# Single swaps in an antibody Fv against an ABM domain-containing protein

The target is an ABM domain-containing protein from Bacteroidota, and the sequence used here may be one domain of it. ABM domains take their name from the antibiotic biosynthesis monooxygenases, a family of small proteins.

Target sequence: MEKKVDTRGTVMAMATYKAKPGNEAALMQLVEKHLPALRELGLATDKTNYVAQAKDGTIIEVFEWTSTSAISAAHQHPAISAIWEKMILIGEFPPISTLAETQRPFPGFAMIG

The binder is an antibody Fv, a heavy variable domain paired with a light one. Its residues carry the prefixes H: and L:, and residues without a prefix belong to the target. Numbering runs sequentially along each chain, so it does not follow the usual antibody schemes.

Starting binder sequence: VH: DVQLKQSGPGLVQPSQSLSITCTVSGFSLRYYHMHWVRQSPGKGLEWLGVIWFDGDTSYNAAFISRLTISKDNSKSQVFFKMNSLQANDTGIYYCGRTDYLLRIDYWGQGTSVTVSS VL: DIQMTQTTSSLSASLGDRVTISCRASQDIRNKLNWYQQKPDGTVKLLIYYASNLESGVPSRFSGSGSGTDYSLTISNLEQEDIATYFCQQSKDLPWTFGGGTKLEIK

The site is mostly helical. One stretch, from His75 through Pro78, Ala79, Ser81, Ala82 and Ile83 to Glu85, Lys86, Ile88, Leu89 and Ile90, supplies most of the surface. Ala26, Leu30 and Lys33 add a second helical patch, and Lys20 sits in a loop at the edge. The surface is therefore mixed: greasy around Leu30, Ile88 and Leu89, basic at Lys20, Lys33 and Lys86, and acidic at Glu85.

In the starting design, H:Asp54 forms salt bridges with Lys33 and Lys86, H:Asp56 another with Lys86, and L:Asp93 one with Lys20. H:Trp52, H:Leu102 and L:Trp96 cover Leu89, H:Phe53 lies against Leu30, Ala82 and Ile83, and H:His33 and H:Tyr100 reach Glu85.

Both the structures and the outcomes below are computed, from predicted complexes judged at the binding interface; nothing has been measured. Each variant is compared with the incumbent, the best design up to that point.

## 1. L:W96L

In the L:W96L variant, the predicted interaction with the target is greatly weakened, and the incumbent stays. L:Trp96 sits in CDR-L3, where its broad aromatic side chain rests on Leu89. With leucine there, the model no longer settles on a placement it can trust, so no new contacts can be read. Leucine is still greasy but smaller and not aromatic, which suggests that this spot needs the larger surface.

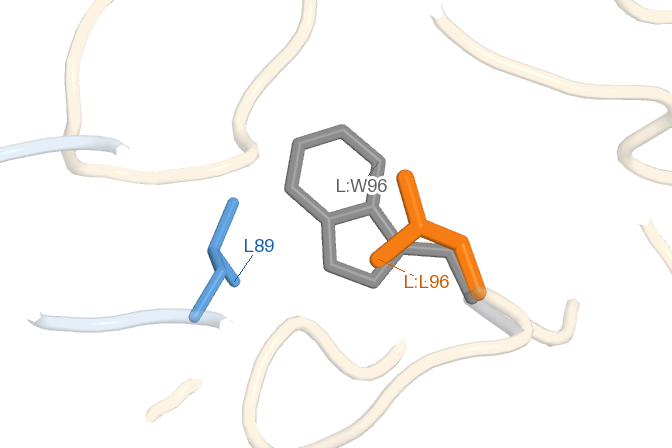
Close-up of L:W96L near target Leu89, with the old side chain in gray, the new one in orange and the target's residue in blue; the variant is laid onto the earlier design's pose. Dashes in these pictures mark polar contacts in a single prediction; the discussion ignores those that don't recur across predictions.

## 2. H:D99N

H:D99N leaves the binder's modelled hold on the target far tighter than the incumbent's, and the variant becomes the new incumbent. H:Asp99, in CDR-H3, makes only slight contact with Glu85. As asparagine, its side chain hydrogen-bonds to the backbone of Pro78 and to Ser81. The gain has a cost nearby, since H:His33 loses its hydrogen bond to Glu85 and H:Tyr100 its packing there. A likely reason for the improvement is that a neutral amide replaces a negative charge close to an acidic residue.

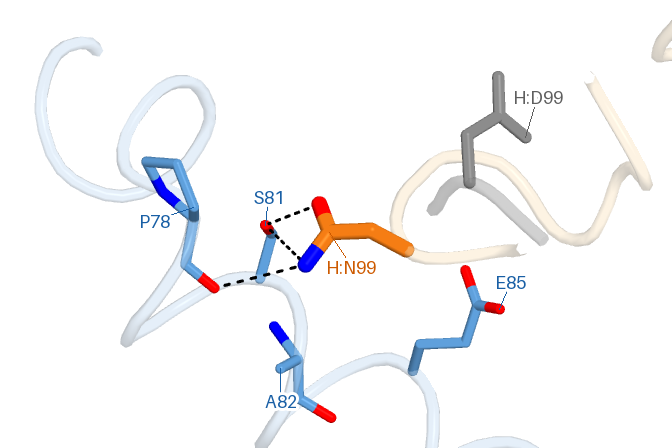
Close-up of H:D99N with target residues Pro78, Ser81, Ala82 and Glu85.

## 3. H:T98E

Here H:T98E is examined. Predicted binding to the target is severely diminished by it, and the incumbent is retained. H:Thr98, next to the new asparagine in CDR-H3, hydrogen-bonds to Glu85. With glutamate in its place the model finds no dependable pose. The swap sets one negative charge against another, and repulsion is the probable cause.

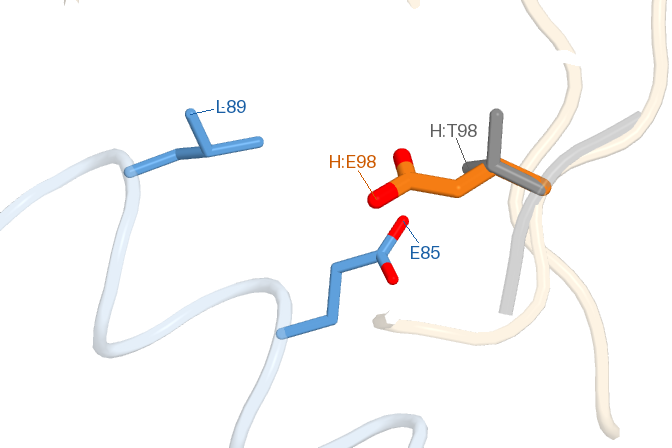
Close-up of H:T98E with target residues Glu85 and Leu89, the variant laid onto the earlier design's pose.

## 4. H:L101K

If H:L101K were made, binding of this binder to the target would probably be improved, by a plain margin in the model. The variant takes over as incumbent. H:Leu101 lies in CDR-H3 at the fringe of the interface and only grazes Glu85, and the lysine that replaces it does no more. The listed contacts therefore do not account for the gain. Opposite charges near each other, lysine on the binder and Glu85 on the target, offer a tentative explanation.

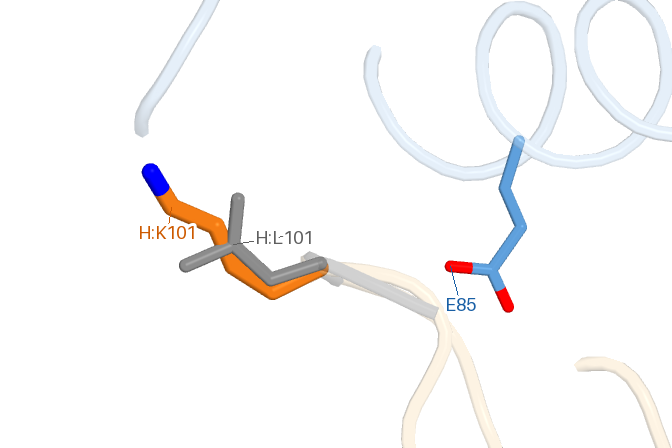
Close-up of H:L101K with target residue Glu85.

## 5. H:D105S

In the H:D105S variant, the predicted interaction with the target is preserved, with no real difference either way, so the incumbent stays. H:Asp105 is at the far end of CDR-H3 and has no steady contact with the target, and neither does the serine. H:Asp54 gains some packing on Lys86 in this model, without a matching gain overall. A position this remote probably has little direct say in binding.

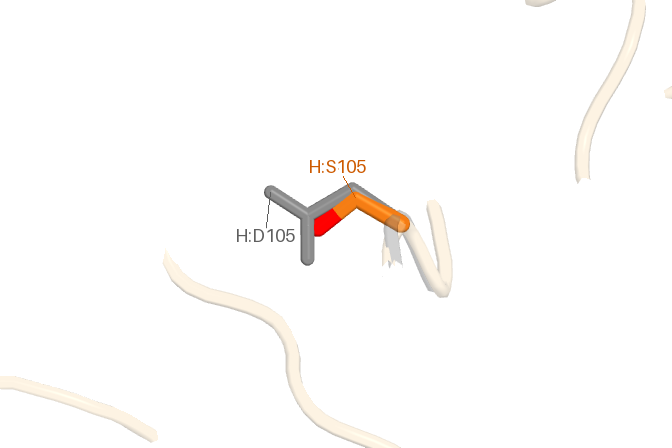
Close-up of H:D105S, with no target residue close enough to be drawn.

## 6. H:K101I

H:K101I leaves the binder's computed hold on the target much looser than the incumbent's, and the swap is not carried forward. It returns position 101 to a greasy side chain. The isoleucine's backbone does gain a hydrogen bond to Glu85, yet H:Asn99 loses its packing on Pro78 and all its contact with Ser81. Losing the positive charge near Glu85 may contribute, and the damage to its neighbour's contacts is plain in the model.

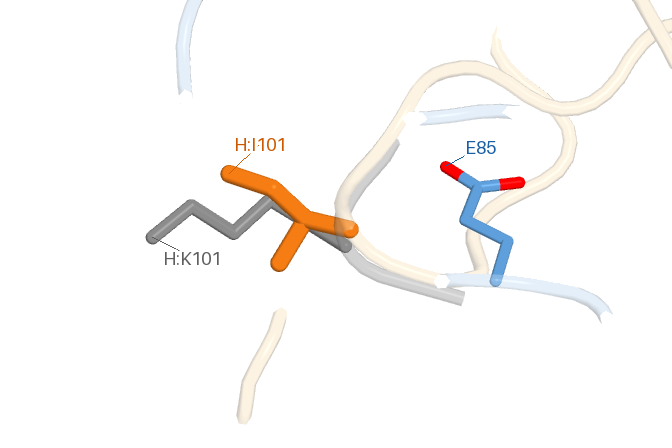
Close-up of H:K101I with target residue Glu85.

## 7. H:T98P

Here H:T98P is examined. Binding to the target is predicted to be diminished by it, clearly though not drastically, and the incumbent stands. H:Thr98 gives up its hydrogen bond to Glu85, and the proline is left with only a glancing contact. H:Asn99 also loses its bonds to the Pro78 backbone and to Ser81. Proline's side chain cannot hydrogen-bond and its ring stiffens the backbone, so the swap probably disturbs the loop as well as removing a polar group.

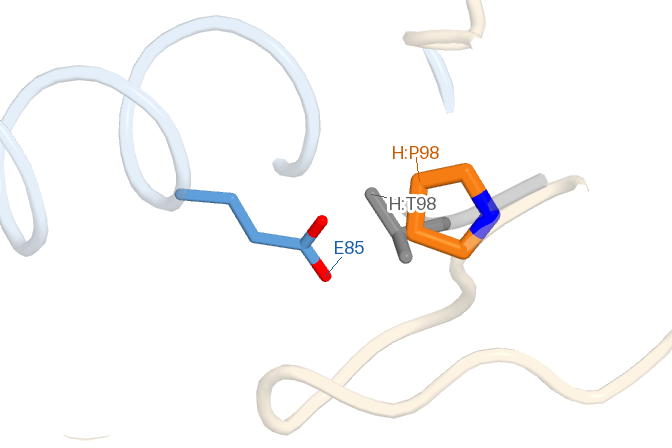
Close-up of H:T98P with target residue Glu85.

## 8. H:Y31T

If H:Y31T were made, binding of this binder to the target would probably be untouched, and the incumbent is kept. H:Tyr31, in CDR-H1, packs on Pro78 and Ala79. The much smaller threonine still rests on the same two residues. These are small target side chains, and it seems that a modest partner can cover them well enough.

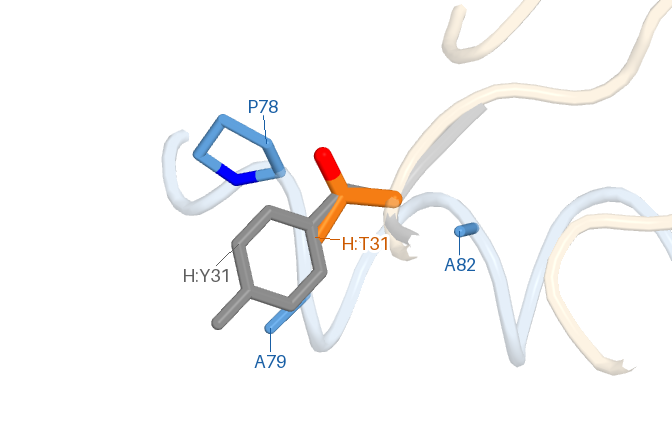
Close-up of H:Y31T with target residues Pro78, Ala79 and Ala82.

## 9. H:L102Y

In the H:L102Y variant, the predicted interaction with the target is markedly weakened, and the incumbent remains. H:Leu102 is a central CDR-H3 contact: its side chain packs on Glu85, Ile88 and Leu89, while its backbone hydrogen-bonds to Glu85. Tyrosine keeps the packing on Glu85 and Ile88 but loses both Leu89 and the backbone bond, and H:Asn99 no longer packs on Ser81. The larger side chain is probably a poor fit in the space leucine fills.

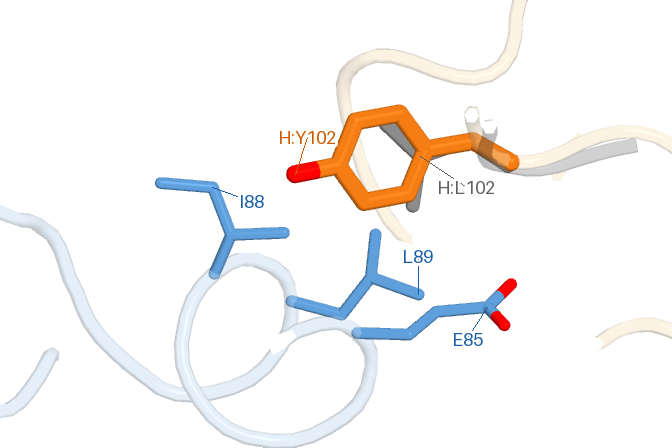
Close-up of H:L102Y with target residues Glu85, Ile88 and Leu89.

## 10. H:W52Q

H:W52Q leaves the binder's modelled hold on the target far looser than the incumbent's, so the swap is dropped. H:Trp52, in CDR-H2, lies across Lys86 and Leu89. With glutamine the prediction offers no reliable pose. Glutamine is smaller, polar and not aromatic, and it likely cannot replace the greasy cover that tryptophan gives Leu89.

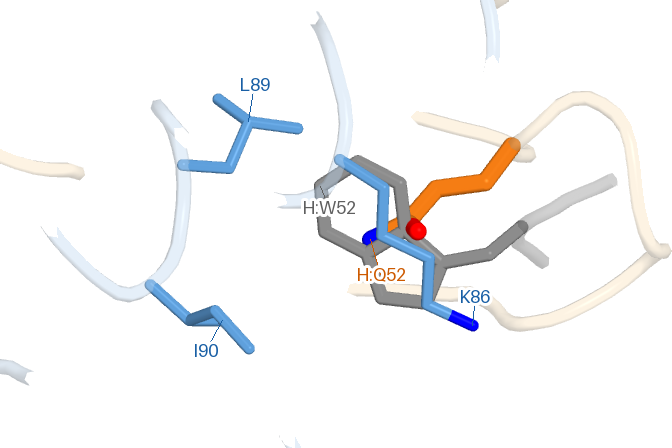
Close-up of H:W52Q with target residues Lys86, Leu89 and Ile90.

## 11. H:L102F

Here H:L102F is examined. Binding to the target is predicted to be diminished by it, by a plain margin, and the incumbent holds. Phenylalanine keeps every contact listed for H:Leu102, including the packing on Ile88 and Leu89 and the backbone hydrogen bond to Glu85. The contacts therefore do not explain the loss. The ring's extra bulk may sit less comfortably here, but that is only a guess.

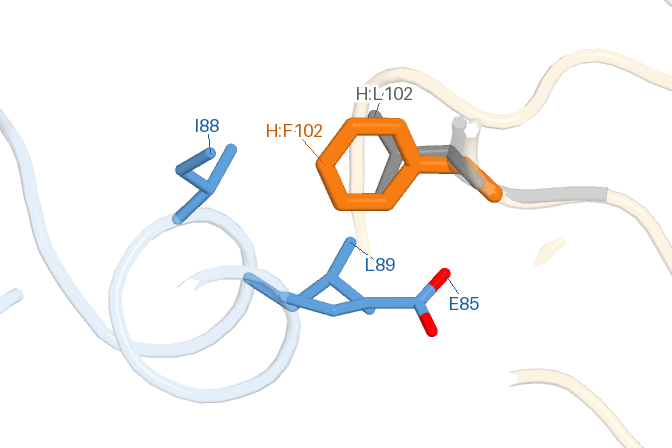
Close-up of H:L102F with target residues Glu85, Ile88 and Leu89.

## 12. L:L94R

If L:L94R were made, binding of this binder to the target would probably be badly compromised, and the incumbent stays. L:Leu94, in CDR-L3, packs on Leu89, one greasy side chain against another. With arginine the model reaches no trustworthy pose. A charged side chain gains little from a greasy neighbour, which is the likeliest reason for the failure.

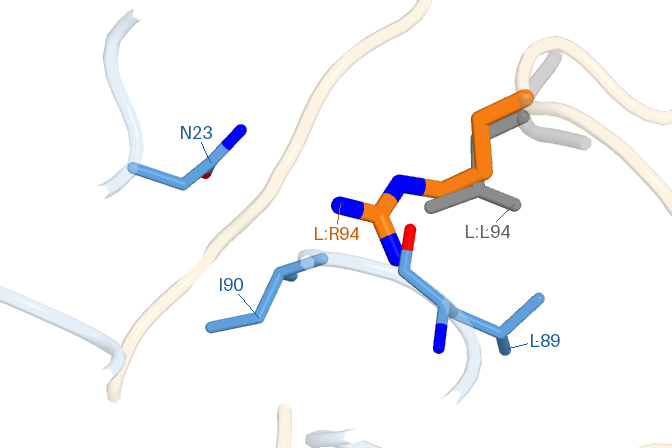
Close-up of L:L94R with target residues Asn23, Leu89 and Ile90, the variant laid onto the earlier design's pose.

## 13. L:D93E

In the L:D93E variant, the predicted interaction with the target is preserved, and the incumbent is unchanged. L:Asp93 forms a salt bridge with Lys20 at the edge of the site. The glutamate, one carbon longer, makes only slight contact with that lysine. The negative charge remains, which may be why the weaker contact costs so little.

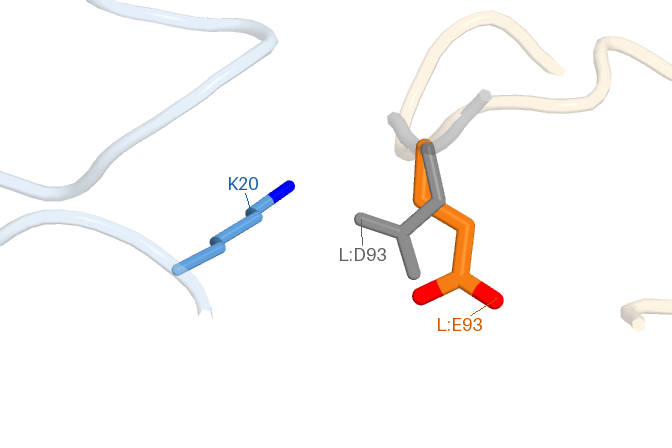
Close-up of L:D93E with target residue Lys20.

## 14. H:L102D

H:L102D leaves the binder's predicted hold on the target far looser than the incumbent's, and the swap is not kept. Aspartate loses the packing on Ile88 and Leu89 and the backbone hydrogen bond, keeping only a faint contact with Glu85. H:Asn99 also loses its bonds to the Pro78 backbone and Ser81. The swap puts a negative charge where a greasy side chain was, and beside an acidic residue, so a large loss is unsurprising.

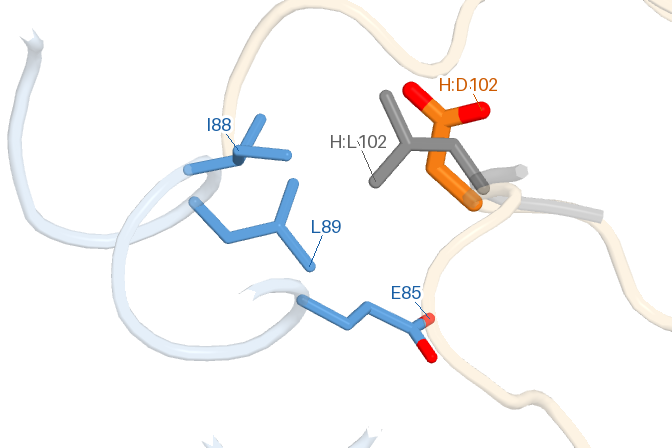
Close-up of H:L102D with target residues Glu85, Ile88 and Leu89.

## 15. H:N99T

Here H:N99T is examined. Binding to the target is predicted to be diminished by it, clearly, and the incumbent is retained. H:Asn99 bonds to the Pro78 backbone and to Ser81, packs on both, and hydrogen-bonds to Glu85 through its own backbone. Threonine keeps only a slight contact with Glu85, and the Glu85 hydrogen bonds of H:Thr98 and H:Leu102 vanish too. Threonine is neutral and polar but shorter and without the amide, which is probably what matters.

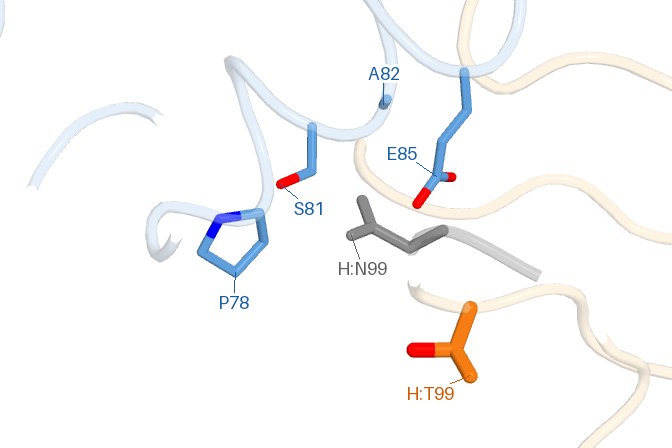
Close-up of H:N99T with target residues Pro78, Ser81, Ala82 and Glu85.

## 16. L:L94F

If L:L94F were made, binding of this binder to the target would probably be untouched, so the incumbent stands. Phenylalanine packs on Leu89 just as L:Leu94 does. Both side chains are greasy, and the position seems to accept the larger, aromatic one without gain or loss.

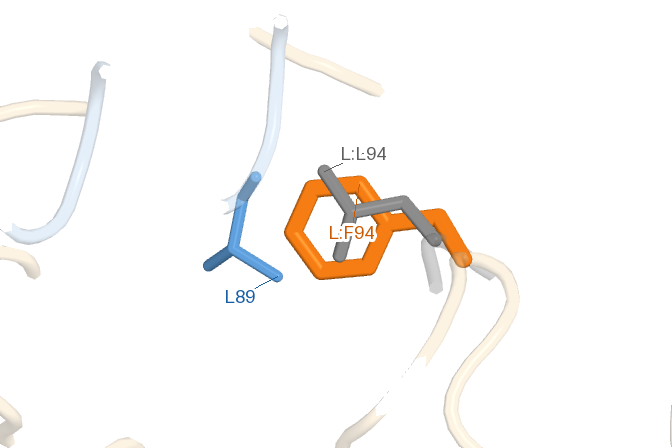
Close-up of L:L94F with target residue Leu89.

## 17. H:D54G

In the H:D54G variant, the predicted interaction with the target is drastically weakened, and the incumbent is kept. H:Asp54, in CDR-H2, forms salt bridges with Lys33 and Lys86. Glycine has no side chain to offer either lysine, and the model gives no confident placement. Losing the negative charge between two basic residues is the probable cause.

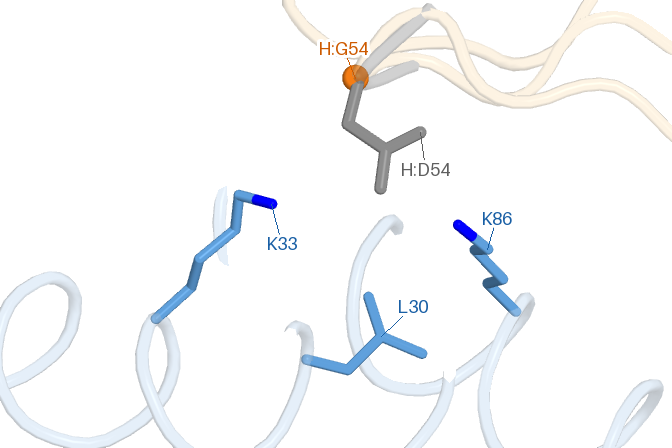
Close-up of H:D54G with target residues Leu30, Lys33 and Lys86, the variant laid onto the earlier design's pose.

## The final design

The overall best is the starting Fv carrying H:D99N and H:L101K, and its predicted binding is far stronger than that of the start.

Final binder sequence: VH: DVQLKQSGPGLVQPSQSLSITCTVSGFSLRYYHMHWVRQSPGKGLEWLGVIWFDGDTSYNAAFISRLTISKDNSKSQVFFKMNSLQANDTGIYYCGRTNYKLRIDYWGQGTSVTVSS VL: DIQMTQTTSSLSASLGDRVTISCRASQDIRNKLNWYQQKPDGTVKLLIYYASNLESGVPSRFSGSGSGTDYSLTISNLEQEDIATYFCQQSKDLPWTFGGGTKLEIK

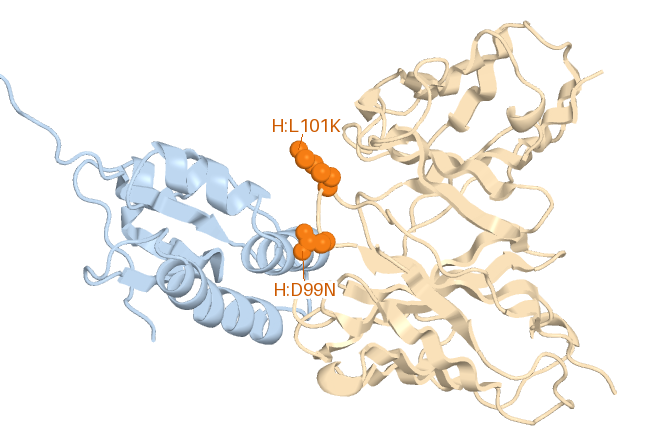
The whole final complex, with the target in pale blue, the binder in pale orange and the side chains that differ from the start as orange spheres.

## What this target wants from a binder

The predictions favor a greasy centre around Leu89. Tryptophan serves well at H:52 and L:96, where the smaller replacements tried both fail. L:94 should be greasy, with leucine and phenylalanine equally acceptable and arginine to be avoided. H:102 favors leucine: the aromatic swaps lose ground, and aspartate loses a great deal.

Around this centre, charge should oppose charge. The lysines at 33 and 86 favor aspartate at H:54. Lys20 accepts either acid at L:93, though whether it needs one is untested. Near Glu85, new negative charge on the binder is best avoided, as H:98 and H:102 both suggest. Lysine at H:101 is favored over leucine and isoleucine, although its contacts do not show why.

CDR-H3 also needs precise polar groups. Asparagine at H:99, reaching Pro78 and Ser81, is preferred to both aspartate and threonine, and threonine at H:98 to glutamate and proline. H:31 and H:105 tolerate the single swap tried at each, which leaves them freer for other aims. H:His33, H:Phe53, H:Asp56 and H:Tyr100 also touch the target but were never varied, so their importance remains open.